# Side-chain swaps in a minibinder for leucine-responsive regulatory protein

The target was the leucine-responsive regulatory protein from Actinomycetota.

Target sequence: MVPKTQLSRPLDDTDRRIIALLRENAKRTFAQIGEQVALSATAVKRRVDRLERDGVITGYTAIVEPSLISPAVETVMEIYCADRTSPADMHASLHDVEEIVTAFTVSGDADALVRARVDSIDHLEKLVERLRRDPNIVRTRTMIVLSTIIDRTH

Starting binder sequence: SSLEERISERAQKLGAALLESYRSLRRREGEVSPSMREFVVENAEDLAAAMDPAARRRFLAEIEEVIGQ

Folding the sequences together gives this model.
Amino acid sequence: MVPKTQLSRPLDDTDRRIIALLRENAKRTFAQIGEQVALSATAVKRRVDRLERDGVITGYTAIVEPSLISPAVETVMEIYCADRTSPADMHASLHDVEEIVTAFTVSGDADALVRARVDSIDHLEKLVERLRRDPNIVRTRTMIVLSTIIDRTH
Amino acid sequence: SSLEERISERAQKLGAALLESYRSLRRREGEVSPSMREFVVENAEDLAAAMDPAARRRFLAEIEEVIGQ
Repeated sequence: MVPKTQLSRPLDDTDRRIIALLRENAKRTFAQIGEQVALSATAVKRRVDRLERDGVITGYTAIVEPSLISPAVETVMEIYCADRTSPADMHASLHDVEEIVTAFTVSGDADALVRARVDSIDHLEKLVERLRRDPNIVRTRTMIVLSTIIDRTH
Repeated sequence: SSLEERISERAQKLGAALLESYRSLRRREGEVSPSMREFVVENAEDLAAAMDPAARRRFLAEIEEVIGQ
């Protein structure tokens, strides 16, 4: 998960303003952004291209309401690792588990905290068994989300 | 309130699905693995705690019937 490149130059205030405008609404045209930051559309495009090349802007996505596209069971899982498991080992173990939405290494007793989305309790059972078969994972503790009170992760 | 009712209803639906998953595994395989039994018991108890009192009492009785002796 290491960024592939370092910045070609430090971010300036204009770069930060462009990033903020795109985070509010990525469908803004370069001309619309330019009106806000006093640059031509071409100058904005050059900056955005550099930000993408440098790995500052890593992608764009649609933000959707999950309950409108499918019912789901959301879960938070504590992961307890085998001795000497590094964050890179954990990434390798979790990387291709498409049910996982986010994963963090954390302080405290657990080694990682994972948020996942599955289609059913049967699906959750299979996910838990899959994780427990991984040699880096010695124990899991699963908590099923009953409701989402606040979500600002999109 | 409406939020508390929705949480209890959600917990009840998930609890029923959890116990049915356990019943299904036992029917197909005869014995549920210790790790899966632990998963089911822990989550069933957590879900029960989120239910209204009447639903909780019924569900705890069902847990004992299905998972207990």

All structures and binding changes described here were predicted by a computational model, and none was observed in an experiment.

## The two binding helices

Trial 1 applied L18W and M36N to the starting design, the first baseline, and the pair was predicted to be very damaging. The binder's Leu18, on helix 1, had rested against target Ile121, while its Met36, on helix 2, lay along target Glu125 and Glu129. The variant could not be placed reliably on the target. Tryptophan may have crowded the first site, and the short, polar asparagine may have left the second uncovered, but their effects could not be separated.

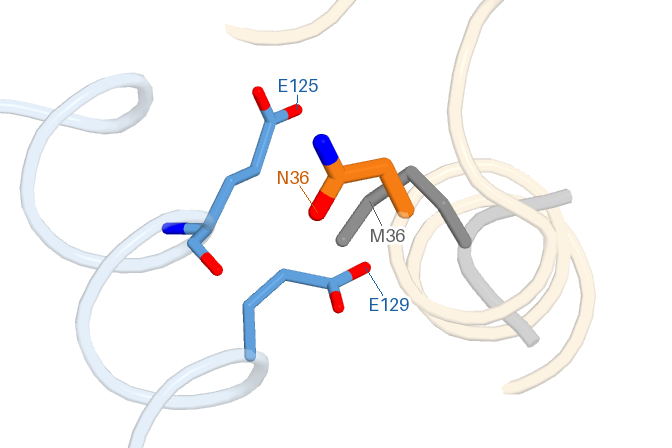
The M36N swap beside target Glu125 and Glu129, with the old side chain in gray, the new one in orange and target residues in blue. The close-ups each come from a single predicted structure, whose polar contacts are dashed; the description keeps to bonds found in a majority of the models.

Trial 2 combined R10Y with F39W, and predicted affinity was higher. Binder Tyr10 kept the contact with target Leu146 but gave up arginine's hydrogen bond to the backbone of target Ala72. Binder Trp39 retained phenylalanine's contacts with target Leu124, Val128 and Thr142, reached Glu125 and Arg132 as well, and formed a hydrogen bond to Thr142. The larger ring and its NH donor plausibly outweighed the losses, which included the contact of binder Asn43 with target Ile144, although neither swap was tested alone. Both entered the baseline.

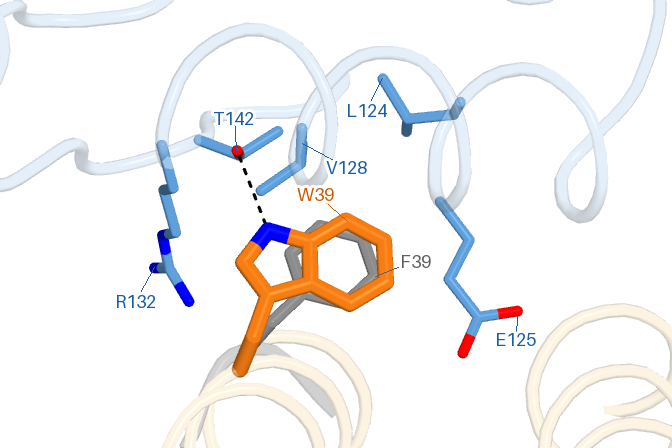
The F39W swap among target Leu124, Glu125, Val128, Arg132 and Thr142.

In trial 3, S21R and the reversal W39F were together expected to hurt. Binder Ser21 had donated hydrogen bonds to target Asp122 and Glu125; arginine lay against both and formed a salt bridge with Glu125. Binder Phe39 lacked the hydrogen bond to target Thr142 and the contact with Arg132. The new charge pair apparently did not repay these losses, and the baseline stood.

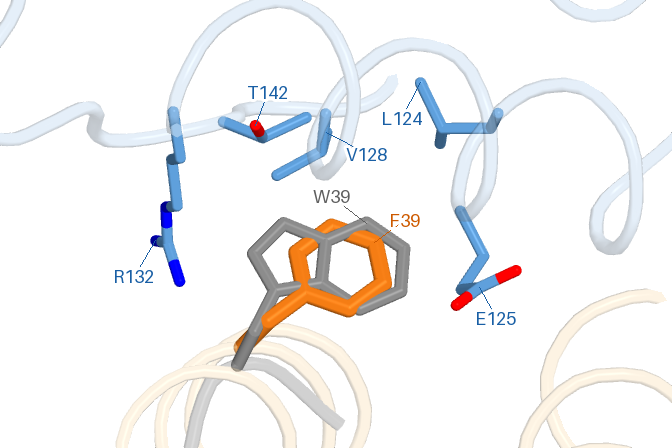
The W39F swap with target Leu124, Val128, Arg132 and Thr142.

Trial 4 paired L14V with D46E, giving much lower predicted affinity. Binder Leu14 had made a hydrophobic contact with target Ile121, and binder Asp46 a salt bridge with target Arg141. No dependable complex emerged for the variant. Both swaps preserved chemical character while altering length, which suggested that reach mattered at one or both sites. Neither was kept.

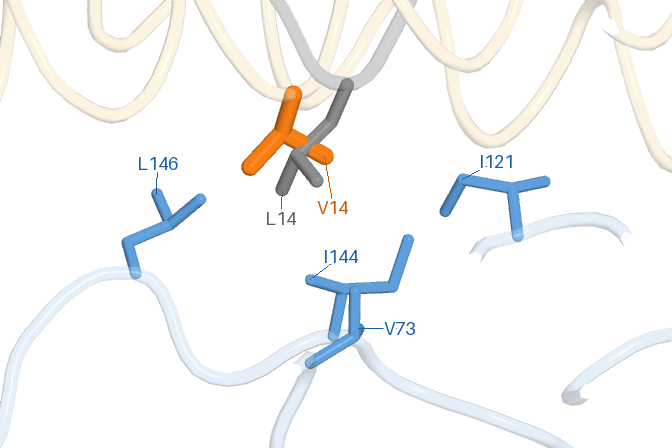
The L14V swap near target Val73, Ile121, Ile144 and Leu146.

## The hydrophobic surface around target Ile121 and Leu146

Trial 5 introduced I7V and E65R, a combination predicted to be advantageous. Binder Val7 touched target Leu146 just as isoleucine had, and position 65, on the binder's third helix, had no lasting contact with the target before or after. The contacts did not explain the gain. Both swaps were carried forward.

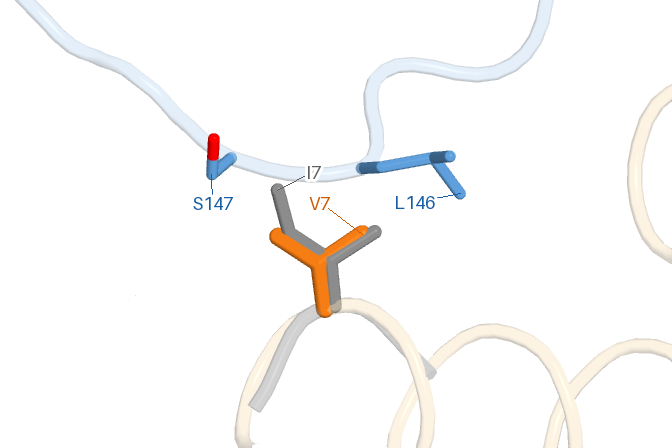
The I7V swap next to target Leu146 and Ser147.

Trial 6 tested L14G alone, and it was expected to hurt severely. Glycine removed the side chain that had met target Ile121, and the binder's placement became uncertain. Lost hydrophobic contact was a likely cause, perhaps compounded by glycine's tendency to destabilize helices. The baseline kept its leucine.

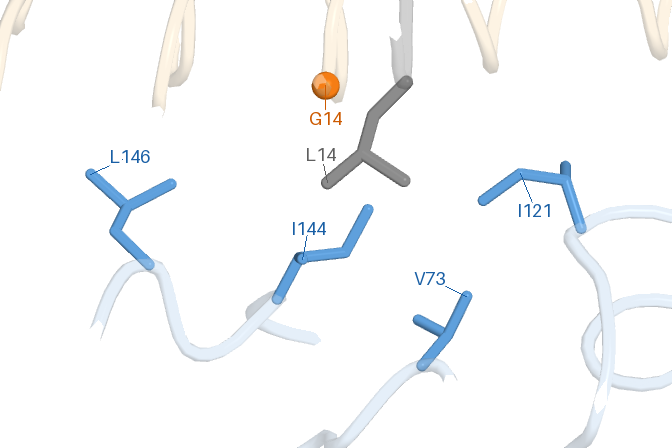
The L14G swap with target Val73, Ile121, Ile144 and Leu146.

With L14F in trial 7, predicted affinity was far lower. Binder Phe14 lay against target Ile144 and Leu146 instead of Ile121. Other contacts appeared, between binder Tyr10 and target Ser147 and between binder Ala11 and target Leu146, yet the swap was rejected. The ring may have shifted how helix 1 sat, so that the added contacts came at the expense of a better fit.

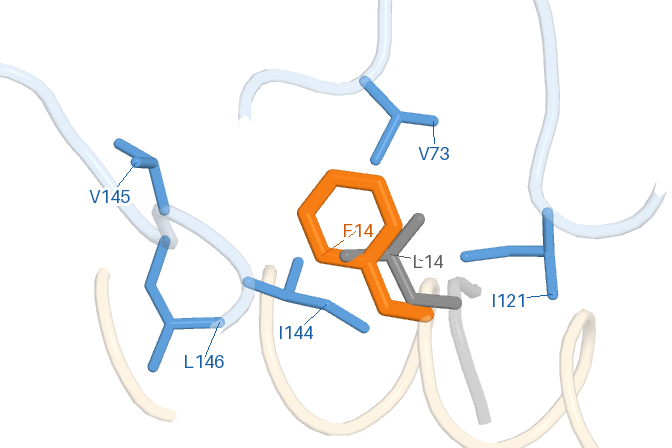
The L14F swap among target Val73, Ile121, Ile144, Val145 and Leu146.

Trial 8 joined L14V to S21A and was predicted to be damaging, so neither swap was retained. Binder Val14 still reached target Ile121 and also met Ile144. Binder Ser21 only grazed target Ile121, Asp122 and Glu125 in this baseline, and alanine kept faint contact with Ile121 and Asp122. Valine's lower helix propensity or the missing serine hydroxyl could have been responsible. The milder loss than in trial 4 hinted that D46E had contributed there, although the baselines differed.

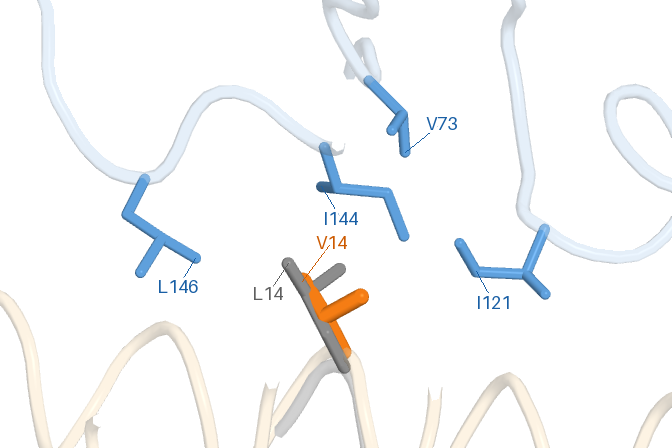
The L14V swap beside target Val73, Ile121, Ile144 and Leu146.

In trial 9, L18A and W39S lowered predicted affinity sharply and were discarded. Alanine cut back the binder side chain that had touched target Ile121, while serine removed the ring that had spread over target Leu124, Val128, Thr142 and their neighbors. The model found no convincing bound arrangement, probably because both helices had lost nonpolar surface at once.

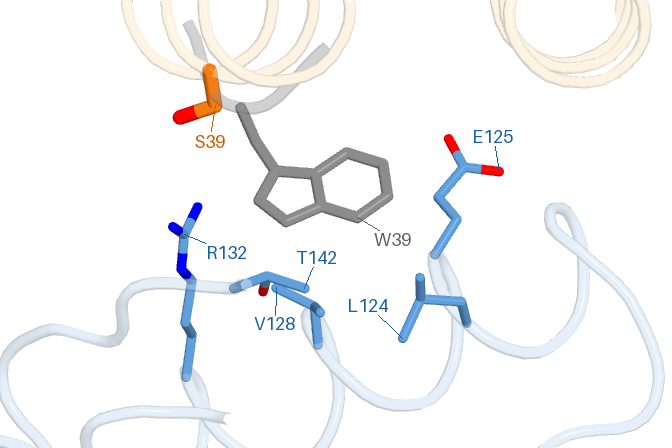
The W39S swap, with the variant laid onto the earlier design's pose, near target Leu124, Val128 and Thr142.

Trial 10 made the single swap L14W, which was predicted to be highly damaging. Where binder Leu14 had fitted against target Ile121, tryptophan left no trustworthy complex to inspect. Smaller and larger replacements had now both fared poorly, suggesting that this site depended on leucine's shape as well as its hydrophobicity. Leu14 stayed.

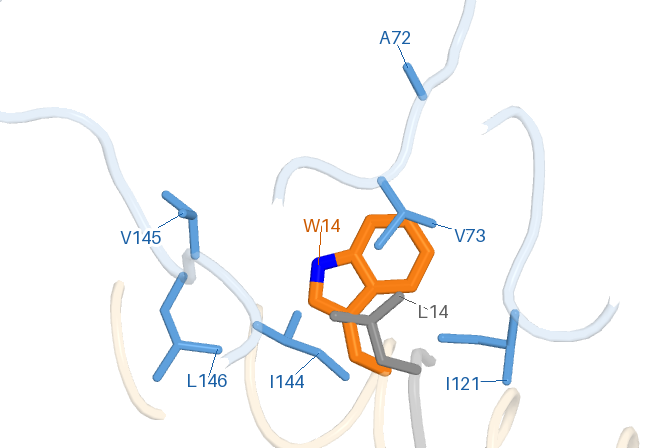
The L14W swap amid target Ala72, Val73, Ile121, Ile144, Val145 and Leu146.

Trial 11 brought together Y10F, R28V and D46Q, and the set was expected to hurt greatly. In the baseline, binder Tyr10 touched target Leu146, binder Arg28 sat near the similarly charged target Lys126, and binder Asp46 paired with target Arg141. The variant's binding geometry was unresolved. Neutral glutamine could not preserve the salt bridge, which offered one explanation, but the other swaps could not be cleared. All three were dropped.

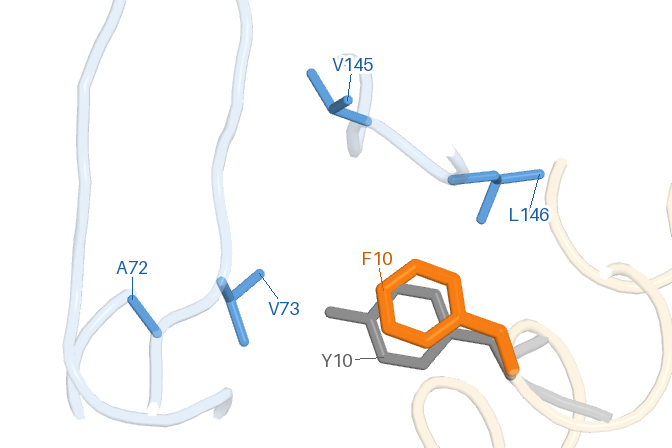
The Y10F swap, with the variant superimposed on the earlier design's pose, near target Ala72, Val73, Val145 and Leu146.

## The target helix around Glu125

In trial 12, V40F alone was expected to help. Binder Val40 had made no persistent contact with the target, whereas phenylalanine reached target Glu125, and binder Met36 gained a contact with target Val128. Glutamate has nonpolar carbons beneath its charged tip, so a ring can lie against it. The larger side chain probably filled unused space, and Phe40 joined the baseline.

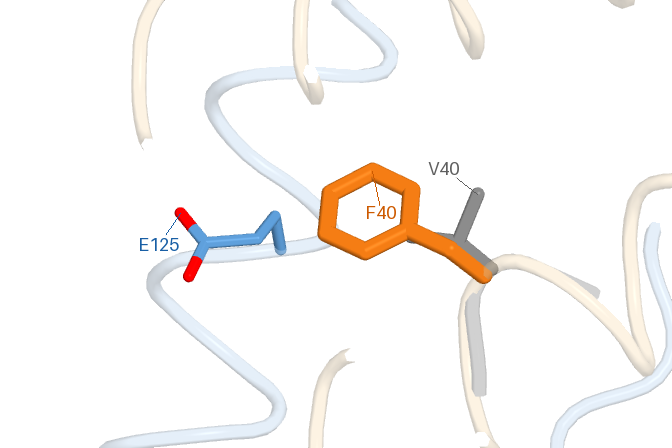
The V40F swap beside target Glu125.

Trial 13 combined W39H with the reversal F40V, and predicted affinity fell steeply. Binder His39 kept contact with target Val128 and Thr142 but lost Leu124, Glu125, Arg132 and the hydrogen bond to Thr142. Binder Val40 only brushed target Glu125, and binder Met36 no longer met target Val128. A hydrogen bond gained between binder Ser35 and target Arg132 seemingly could not offset the thinner packing. The baseline was unchanged.

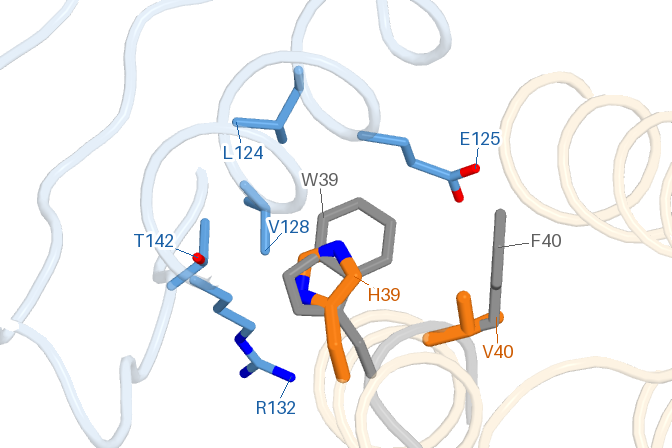
The W39H and F40V swaps with target Leu124, Glu125, Val128, Arg132 and Thr142.

M36F, the only swap in trial 14, was predicted to be severely damaging. Binder Met36 had lain across target Glu125, Val128 and Glu129, and with phenylalanine the binder could not be positioned with any certainty. Methionine's flexible, unbranched chain may have followed a surface that a rigid ring could not. Met36 was retained.

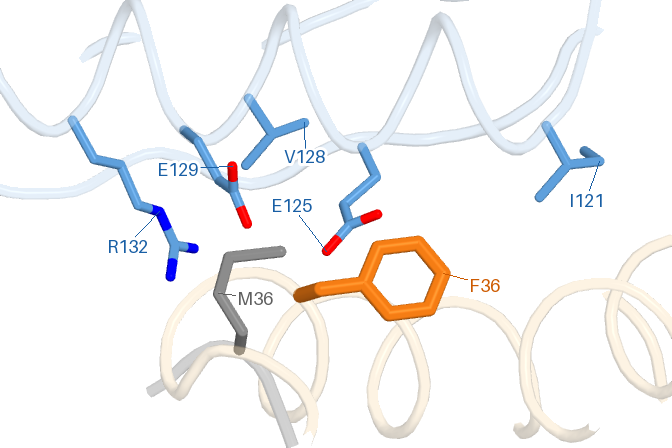
The M36F swap near target Ile121, Glu125, Val128, Glu129 and Arg132.

Trial 15 tested R28F with D46G, and predicted affinity was much lower. Replacing binder Arg28 removed a positive charge from the vicinity of target Lys126, while replacing binder Asp46 abolished the salt bridge to target Arg141. Neither new residue engaged the target consistently. Any relief from repulsion was presumably outweighed by the lost charge pair or by glycine loosening helix 2. Neither swap was adopted.

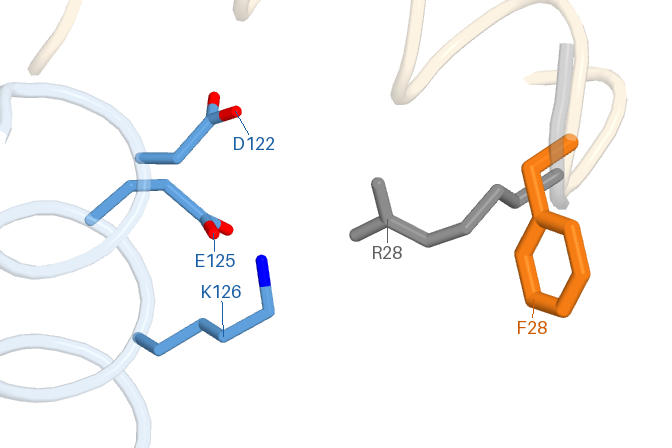
The R28F swap with target Asp122, Glu125 and Lys126.

In trial 16, V7Y, S21H and M36G were expected to hurt badly and were set aside. Binder Tyr7 exchanged valine's contact with target Leu146 for contact and a hydrogen bond with Ser147. Binder His21 kept a hydrogen bond to target Asp122 and lay against Ile121, Asp122 and Glu125, but binder Gly36 lost methionine's contacts. Elsewhere, the binder's Leu14 and Leu18 parted from target Ile121, and its Ser35 lost a backbone hydrogen bond to target Arg132. Losses at unchanged positions suggested that the whole interface had shifted.

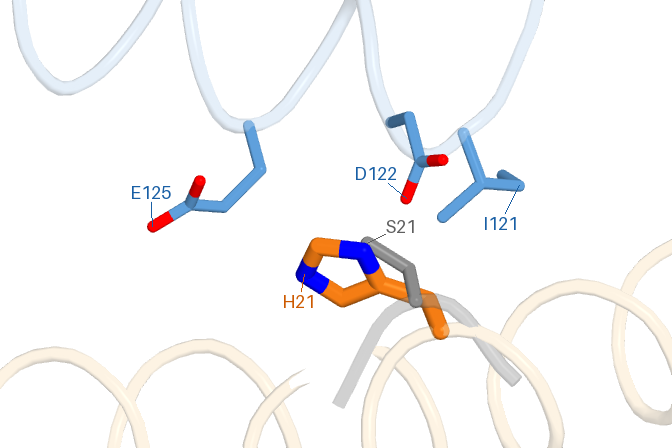
The S21H swap beside target Ile121, Asp122 and Glu125.

Trial 17 introduced E9A, L25V and E45Q, which together were predicted to be advantageous. Binder Leu25 had only skimmed target Glu125 and Glu129, whereas valine settled against Glu125. Binder positions 9 and 45 had no sustained target contact in either form. A closer fit at position 25 may have helped, as may less negative charge on a binder facing an acidic helix, but no swap could be credited individually. All three were kept.

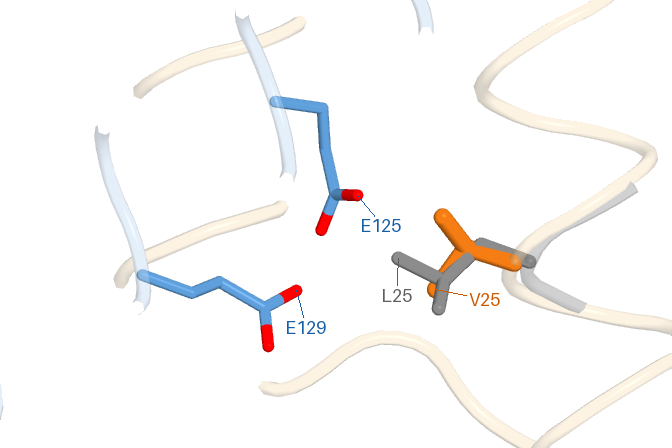
The L25V swap next to target Glu125 and Glu129.

## The interface as a whole

The design from trial 17 was the best overall, with predicted affinity far higher than at the start. It carried I7V, E9A, R10Y, L25V, F39W, V40F, E45Q and E65R, and its interface was modelled with confidence.

Final binder sequence: SSLEERVSAYAQKLGAALLESYRSVRRREGEVSPSMREWFVENAQDLAAAMDPAARRRFLAEIERVIGQ

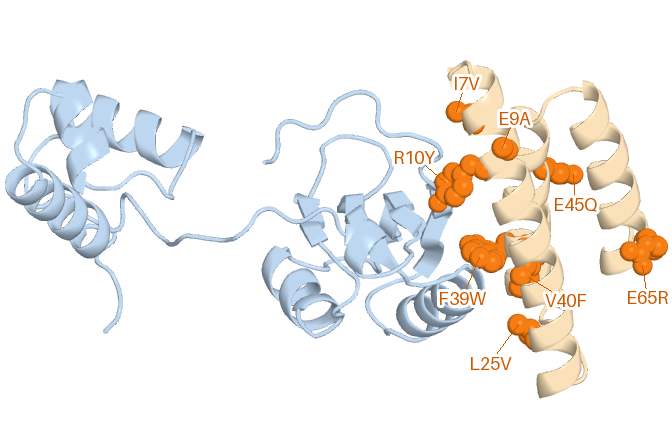
The whole final complex, with the target in pale blue, the binder in pale orange and the side chains that differ from the start as orange spheres.

On helix 1, the predictions favored a hydrophobic face, with binder Val7 and Tyr10 against target Leu146, and binder Leu14, Ala17 and Leu18 around target Ile121. Further along, the best design had binder Ser21 hydrogen bonded to target Asp122 and binder Val25 against target Glu125. Binder Arg28 formed a salt bridge with that glutamate, despite remaining near target Lys126.

On helix 2, they favored a flexible Met36 along target Glu125, Val128, Glu129 and Arg132, a large Trp39 covering target Leu124 and Val128 while hydrogen bonding to Thr142, and an aromatic Phe40 against target Glu125. Polar contacts flanked this cluster: the backbone of binder Ser35 bonded to target Arg132, and the binder's acidic Glu42 and Asp46 paired with target Arg141.

The clearest things to avoid, from single swaps, were glycine or an aromatic ring at binder position 14 and phenylalanine at 36. Less directly, because the evidence came from combined swaps, the predictions also favored keeping Leu18, Ser21 and Asp46, and avoiding smaller side chains at binder positions 36 and 39.